What each change did when a nanobody was fitted to the DinB-like domain protein from Chloroflexota

The residue to look at first on this target is a glutamate on a helix, sitting in the middle of the patch the nanobody covers. It is a charged side chain, yet much of what surrounds it in the complex is greasy or aromatic, so a binder has to satisfy an acid and fill space around it at the same time. The target is a DinB-like domain-containing protein from Chloroflexota, and the binder is a single-domain antibody (VHH) of 113 residues. Everything below, structures and outcomes alike, is computed rather than measured, so real experiments could show different binding effects.

Target sequence: MESNELIIDGLGRVNQLLHRVLKDLPFEMLNEMPSKDTNSISWLLWHLTRVQDHHLSDLEGVPQLWVSSNFYAQFEMDPNGDETGNGHTIEQVKAFNVKDSMLLTRYNDAVFARAKRYLPQLTCKDFNRVLDEPQYDPMPTVGVRLVSVLSDNTQHVGQALFVRGMLQGFGWRV

Starting nanobody: QVQLQESGGGLVQPGGSLRLSCAASGTIISLTAMGWYRQAPGKERELVASIFVNGNTKYAESVEGRFTISRDNVKNTLYLQMNSLKPEDTAMYYCRDYNSGSWGQGTQVTVSS

A model of the two together, with the target as the first chain:
């Protein structure tokens, strides 16, 4: 299995779990924080998708779907491509509100569909290309960045499933 | 099959109190998320309060501080304690089991001088 195929398989599992956590989710749970210091299902799924869109767009050298497909407008948010939720305060998480869970599935599906078109084009040489990010030592490669995206996405979708288990129980504890 | 039966509604003066009950069968309320909703004439049904499996509670802004959702796991019964009742609280009140999506038939609350 080639490195690009491993990343695609991993991101596909994230996409499948995102659909699973939202399947038949009562609206009252979508934006609910399970405690005063924790993230909501909607925030977690938006954040992980923003991370994938941000980094894959940067690697490919194309505009983020957040902007080019007007997802920011559908989320009723600013088009700022640097806003992924990283560093959000509890007040920002409390204010985060998605009115239709289908918006989360549509956004992730679109970002993953682009990943499935882009990643097969990458060779072993492409994975070893050093990114011009001098704030890091050593500077990351394309491969390191892709693993970072997969790790972030896997952690956050796992947290979303855990939150659903806390709120709903009944076969949602994984 | 989940069945939900509301009771405890009635006529009360402004500033009064009522406790609504929702007796549940076919489900174990300690293992499911539950909610109270209300519908005034000519209005859409709206959330009043939720209780989640982890014990978290959520209230509509209009009732926060006045209403308390709770459950008795022994009786398998959901409660809504309503204090400091106002005329705008007048509505048909329904309980809901979020796991099955089932609704009760409702109990009328009327707040009138």
């Amino acid at each position: 299995m080639e490195s690009n195929e491993l990343i695609i398989d991993g991101l596909g599992r994230v996409n499948q779990l995102l659909h699973r956590v939202l399947k038949d989710l009562p609206f009252e749970m979508l934006n609910e924080m399970p405690s005063k210091d924790t993230n909501s299902i909607s925030w977690l799924l938006w954040h992980l998708t923003r991370v994938q869109d941000h980094h894959l767009s940067d690697l490919e050298g194309v505009p983020q779907l957040w902007v080019s497909s007007n997802f920011y407008a559908q989320f009723e948010m600013d088009p700022n491509g640097d806003e992924t939720g990283n560093g959000h305060t509890i007040e920002q998480v409390k204010a985060f509100n998605v009115k239709d869970s289908m918006l989360l599935t549509r956004y992730n599906d679109a970002v993953f569909a682009r990943a499935k078109r882009y990643l097969p084009q990458l060779t072993c040489k492409d994975f070893n290309r050093v990114l011009d990010e001098p704030q890091y030592d050593p500077m990351p490669t394309v491969g390191v960045r892709l693993v970072s995206v997969l790790s972030d996405n896997t952690q956050h979708v796992g947290q979303a499933l855990f939150v659903r288990g806390m709120l709903q129980g009944f076969g949602w504890r994984v | 099959q989940v069945q939900l039966q509301e009771s405890g509604g009635g006529l009360v003066q402004p500033g009064g109190s009522l406790r609504l009950s929702c007796a549940a069968s076919g489900t174990i309320i300690s293992l499911t998320a539950m909610g109270w909703y209300r519908q005034a004439p000519g209005k859409e049904r709206e959330l009043v309060a939720s209780i989640f499996v982890n014990g978290n509670t959520k209230y509509a802004e209009s009732v926060e501080g006045r209403f308390t959702i709770s459950r008795d796991n022994v009786k398998n019964t959901l409660y809504l304690q309503m204090n400091s009742l106002k005329p705008e609280d007048t509505a048909m009140y329904y309980c809901r089991d979020y796991n099955s999506g089932s609704w009760g038939q409702g109990t009328q609350v009327t707040v009138s001088s």

Numbering runs straight along each chain, so the nanobody positions won't match the usual antibody schemes. That glutamate is the target's E28. Around it lie F27 and M29 on the same helix, P26 and the E32 to P34 stretch in loops, and a second segment running from G165 to W172.

In the starting design, the binder's framework residue Y37 hydrogen-bonded to E28 and L47 rested against it. From CDR2, F52 lay across E28, M29, E32 and L167. Next to it, V53 and N54 paired backbone to backbone with L167 and M166, while the side chains of N54 and N56 reached the target's backbone at M33 and P34. From CDR3, Y98 covered P26, E28 and M29, and N99 leaned on F170. Each variant below is a single change made to the running best at that point.

The first variant was V53A, in CDR2. If the binder takes on V53A, its engagement with the target will likely be preserved: the prediction was about level, so the starting design remained the running best. V53 had touched the target's L167 and Q168 with its side chain while its backbone paired with L167. A53 kept the backbone pairing and lost the side-chain contact. K58 also picked up a salt bridge with E32. My inference is that the small valine side chain was adding little, since the backbone does the holding here.

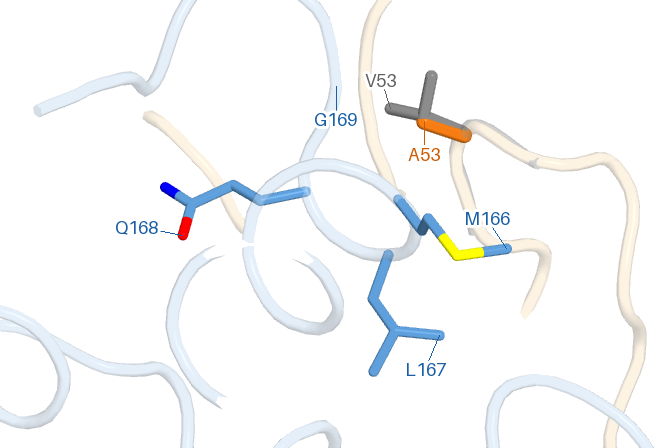
Close-up of V53A with the old side chain in gray, the new one in orange and the target's M166, L167, Q168 and G169 in blue. Throughout, dashed lines are the polar contacts of just the one model drawn; only those that persist from model to model count as bonds in the text.

Next came L31R, in CDR1. All told, the L31R variant was predicted to bind the target no differently, and it wasn't carried forward. L31 sat at the edge of the interface, with only glancing contact to the target's Q168 and F170. R31 was just as peripheral, adding a light touch on G169. The longer, charged side chain found no salt bridge or hydrogen bond there, which probably explains why nothing moved.

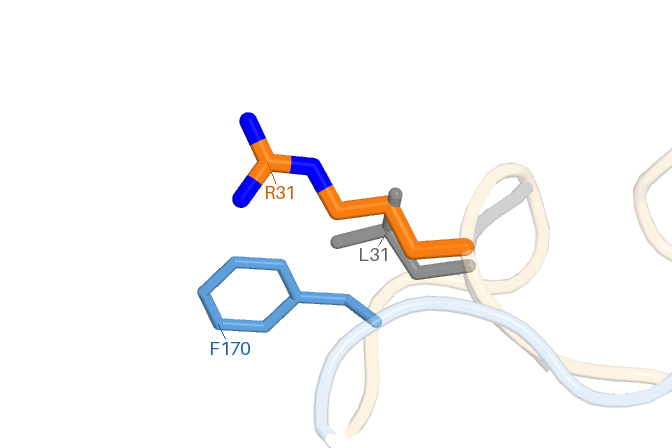
Close-up of L31R with the target's F170.

The third variant was K58Y, at the end of CDR2. What K58Y produced, where the target is concerned, was much tighter predicted binding, and it became the running best. On paper K58 looked well placed, a positive charge near the target's E28 and E32, but it made only slight contact with either. Y58 lay firmly against E28. Other contacts shifted too: A33 paired backbone to backbone with Q168, and S50 and Y98 both gained hydrogen bonds to E28, while Y37 lost its own. A broad aromatic side chain likely fills this spot better than a flexible charged one, though the contacts that moved with it may share in the gain.

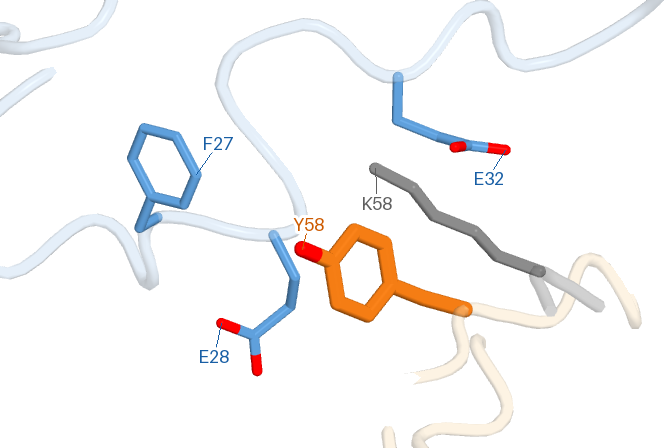
Close-up of K58Y with the target's F27, E28 and E32.

With Y58 in place, the next variant was F52K, in the middle of CDR2. The model suggested that F52K left affinity for the target lower than before, so F52 stayed. F52 had covered the target's E28, M29, E32 and L167. K52 still lay against M29 and L167 and gained a salt bridge with E32, but its contact with E28 was gone. The likely reading is that one new charge pair didn't repay the loss of a large hydrophobic ring.

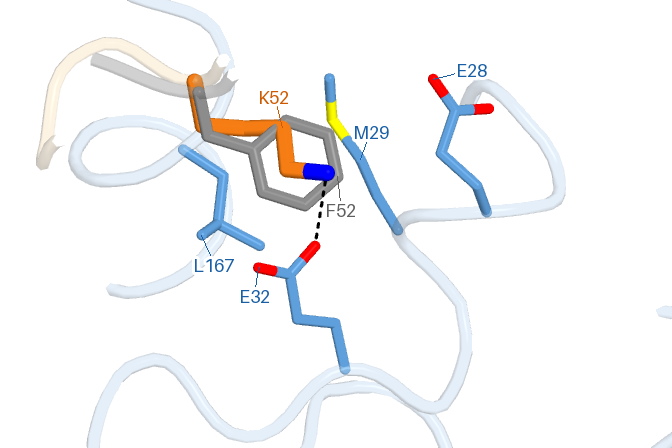
Close-up of F52K with the target's E28, M29, E32 and L167.

Then position 53 again, this time as V53Y. If the binder takes on V53Y, its engagement with the target will likely be preserved, since the prediction was about level with the running best, which didn't change. The tyrosine reached much further than valine: it touched the target's M166, Q168, G169 and R173 and hydrogen-bonded to R173, while the backbone pairing with L167 held. S50 and N54 also gained contacts, with E28 and M166. The contacts alone don't explain why so many additions brought no predicted benefit.

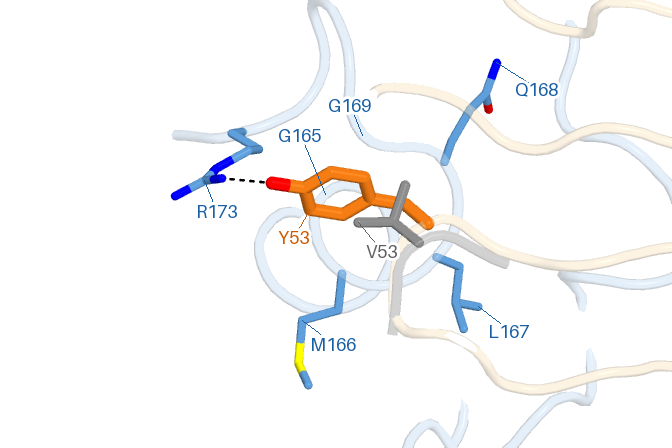
Close-up of V53Y with the target's G165, M166, L167, Q168, G169 and R173.

Moving to CDR3, the next variant was Y98Q. All told, the Y98Q variant was predicted to bind the target far more weakly, and Y98 was kept. Y98 had covered P26, E28 and M29 on the target and hydrogen-bonded to E28. Q98 kept a hydrogen bond to E28, and its backbone gained one to Q168, but the contact with P26 and M29 disappeared. Since the polar link survived, the loss most likely comes from the missing aromatic ring.

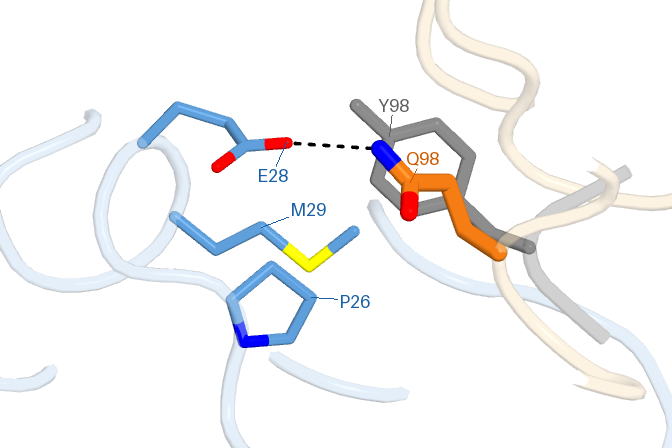
Close-up of Y98Q with the target's P26, E28 and M29.

V53A was then tried a second time, now alongside Y58. What V53A produced, where the target is concerned, was unaltered predicted binding, so the running best stood. As before, the side-chain contact with the target's L167 and Q168 went and the backbone pairing with L167 stayed. That fits the earlier inference that the backbone matters more than the side chain at this position.

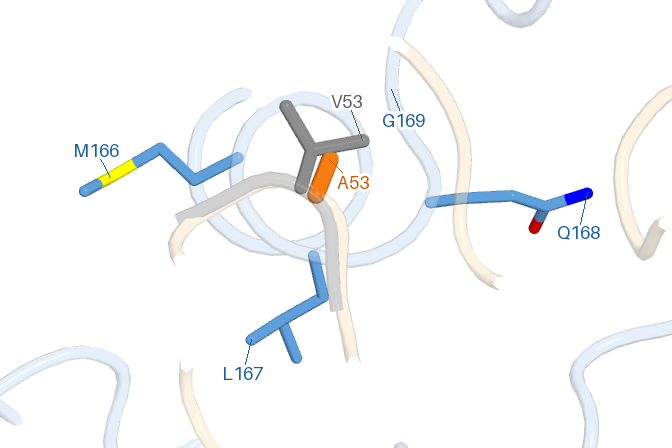
Close-up of the second V53A variant with the target's M166, L167, Q168 and G169.

The next variant was S50I, at the start of CDR2. The model suggested that S50I left affinity for the target far lower than before, and S50 was retained. S50 had made a hydrogen bond to the target's E28. I50 pressed against E28 instead, and Y98 lost both its hydrogen bond to E28 and its contact with that residue. A bulkier, greasy side chain beside the acid probably disturbed the tyrosine's place there.

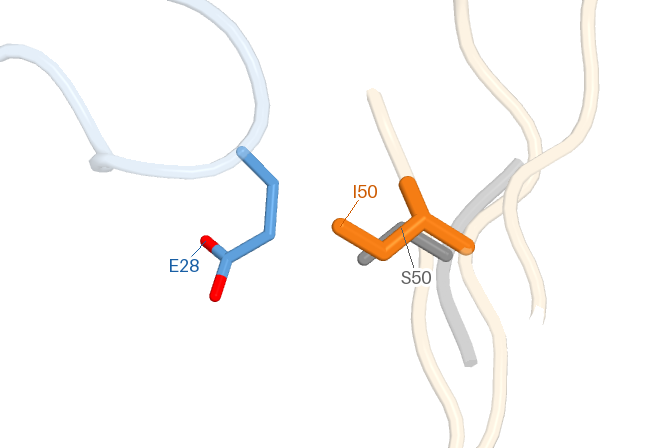
Close-up of S50I with the target's E28.

Back in CDR3, the next variant was N99L. If the binder takes on N99L, its engagement with the target will likely be enhanced, and this change joined Y58 in the running best. By this stage N99 had no lasting contact with the target. L99 settled against Q168, G169, G171 and W172, and the backbone of Y98 gained a hydrogen bond to Q168. A hydrophobic side chain plausibly suits this surface, which includes a tryptophan, better than a polar asparagine.

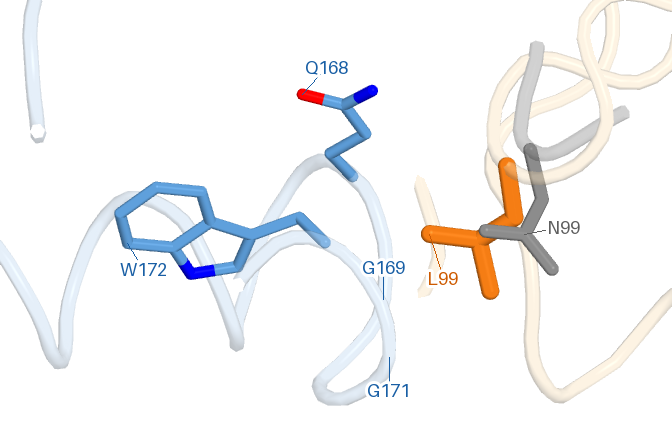
Close-up of N99L with the target's Q168, G169, G171 and W172.

The same position was then changed again, as L99G. All told, the L99G variant was predicted to bind the target far more weakly, so L99 stayed. Every contact L99 had made with Q168, G169, G171 and W172 vanished, because glycine has no side chain to make them. It may also loosen the loop, though the contacts can't show that.

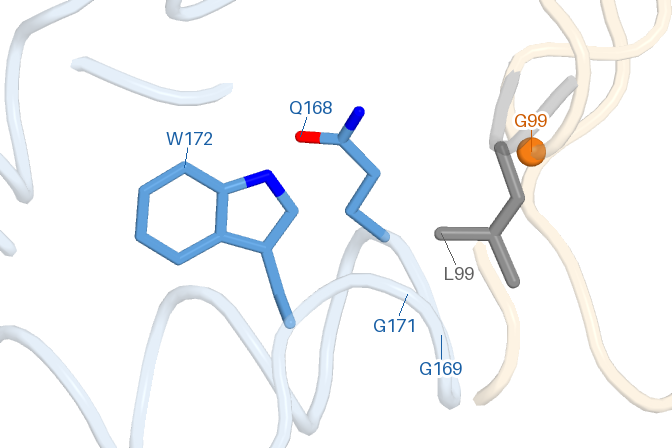
Close-up of L99G with the target's Q168, G169, G171 and W172.

Next was R96Y, near the start of CDR3. What R96Y produced, where the target is concerned, was tighter predicted binding, and it was carried forward with Y58 and L99. Neither R96 nor Y96 had any lasting contact with the target, and the one recorded shift was a loss, the hydrogen bond from S50 to E28. The contacts therefore don't explain the gain. An effect on the shape of the binder's own loop is possible, but that is a guess.

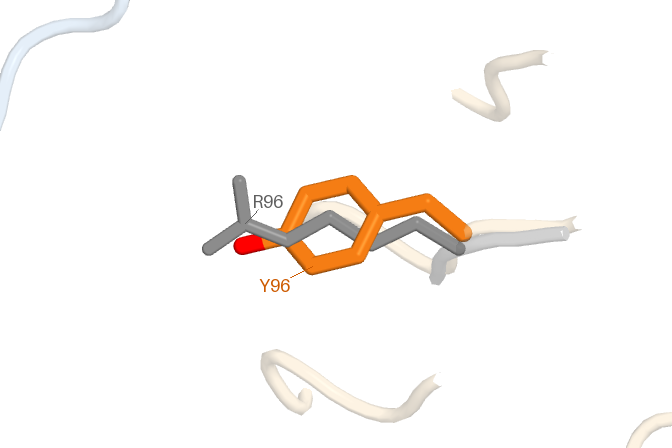
Close-up of R96Y, where no target residue is close enough to be drawn.

Position 99 came up once more, as L99S. The model suggested that L99S left affinity for the target lower than before, and the running best held. S99 gave up the contacts with Q168, G169, G171 and W172 for a faint touch on F170. The backbone of Y98 lost its hydrogen bond to Q168, while L31 gained a backbone pairing with F170. Serine is probably too small and too polar to replace leucine against this surface.

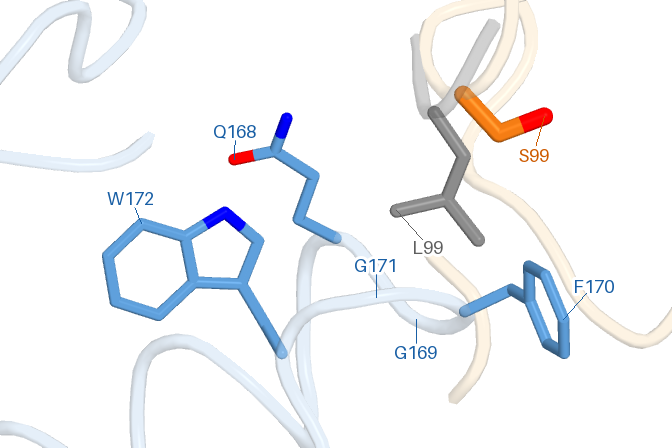
Close-up of L99S with the target's Q168, G169, F170, G171 and W172.

Then A33R, in CDR1. If the binder takes on A33R, its engagement with the target will likely be badly impaired, and A33 was kept. A33 lay close against the target's Q168 and paired with it backbone to backbone. With R33, the model couldn't settle on a reliable arrangement of the complex, so its contacts aren't worth reading. A long charged side chain in place of a tiny one probably doesn't fit so tight a spot.

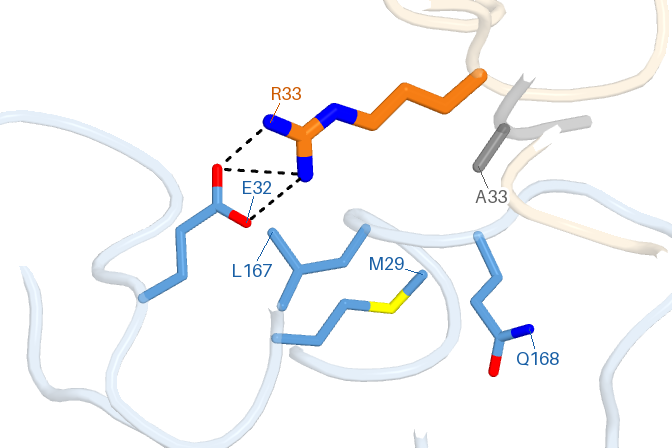
Close-up of A33R with the target's M29, E32, L167 and Q168.

F52W returned to the middle of CDR2. All told, the F52W variant was predicted to bind the target far more weakly, so F52 stayed again. W52 still met E28, M29 and L167 but lost E32, and N56 lost its hydrogen bond to the backbone of M33. Tryptophan is aromatic too, so the trouble is probably its extra size.

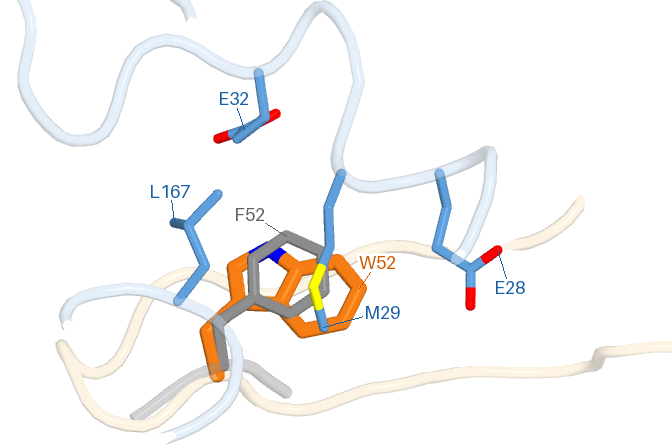
Close-up of F52W with the target's E28, M29, E32 and L167.

The last variant was T32Q, in CDR1. What T32Q produced, where the target is concerned, was weaker predicted binding, and T32 was kept. T32 only grazed the target's Q168, and Q32 did little more, adding a light touch on G169. Over in CDR2, N56 lost its hydrogen bond to the backbone of P34. That loss may account for part of the drop, but the local contacts don't say how the two are linked.

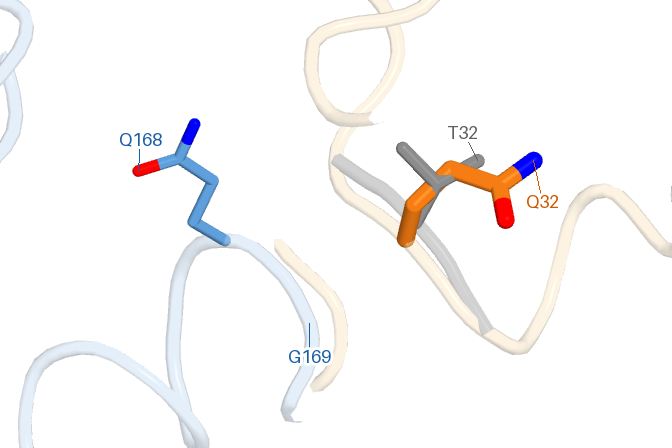
Close-up of T32Q with the target's Q168 and G169.

The overall best was therefore the starting nanobody with K58Y + N99L + R96Y, predicted to bind far better than the original.

Final nanobody: QVQLQESGGGLVQPGGSLRLSCAASGTIISLTAMGWYRQAPGKERELVASIFVNGNTYYAESVEGRFTISRDNVKNTLYLQMNSLKPEDTAMYYCYDYLSGSWGQGTQVTVSS

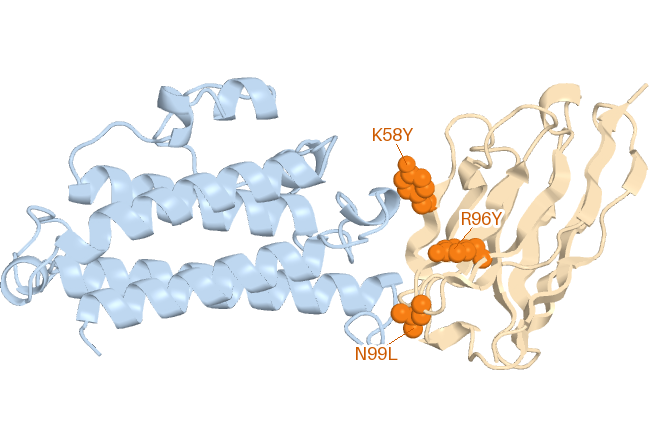
The whole final complex, with the target in pale blue, the binder in pale orange and the side chains that differ from the start as orange spheres.

So what does this target want from a binder? The predictions favor aromatic side chains around the target's E28. Y98 needs its ring as well as its polar group, Y58 did better than lysine, and F52 looked close to the right size, with lysine and the larger tryptophan both falling short. S50 is best left small: isoleucine there did serious predicted harm, although the serine's hydrogen bond to E28 can't be essential, since it was lost in the improved R96Y variant.

Against Q168, G169, G171 and W172, the predictions favor a hydrophobic side chain with some reach. At position 99, leucine beat asparagine, glycine and serine. A33 should stay small where the chains run close at Q168, and arginine is the change to avoid there. N54 and N56 hold the target's backbone around M33 and P34; neither was changed directly, so keeping them is sensible rather than proven.

Position 53 tolerated both alanine and tyrosine, and L31 tolerated arginine, so neither looks like a place to expect much. T32 is less forgiving than its light contact implies. Y96 is worth keeping on the prediction alone, with its reason still open. The broader lesson is that a nearby acid doesn't automatically call for a positive charge: at positions 52 and 58, the predictions favored an aromatic ring over lysine.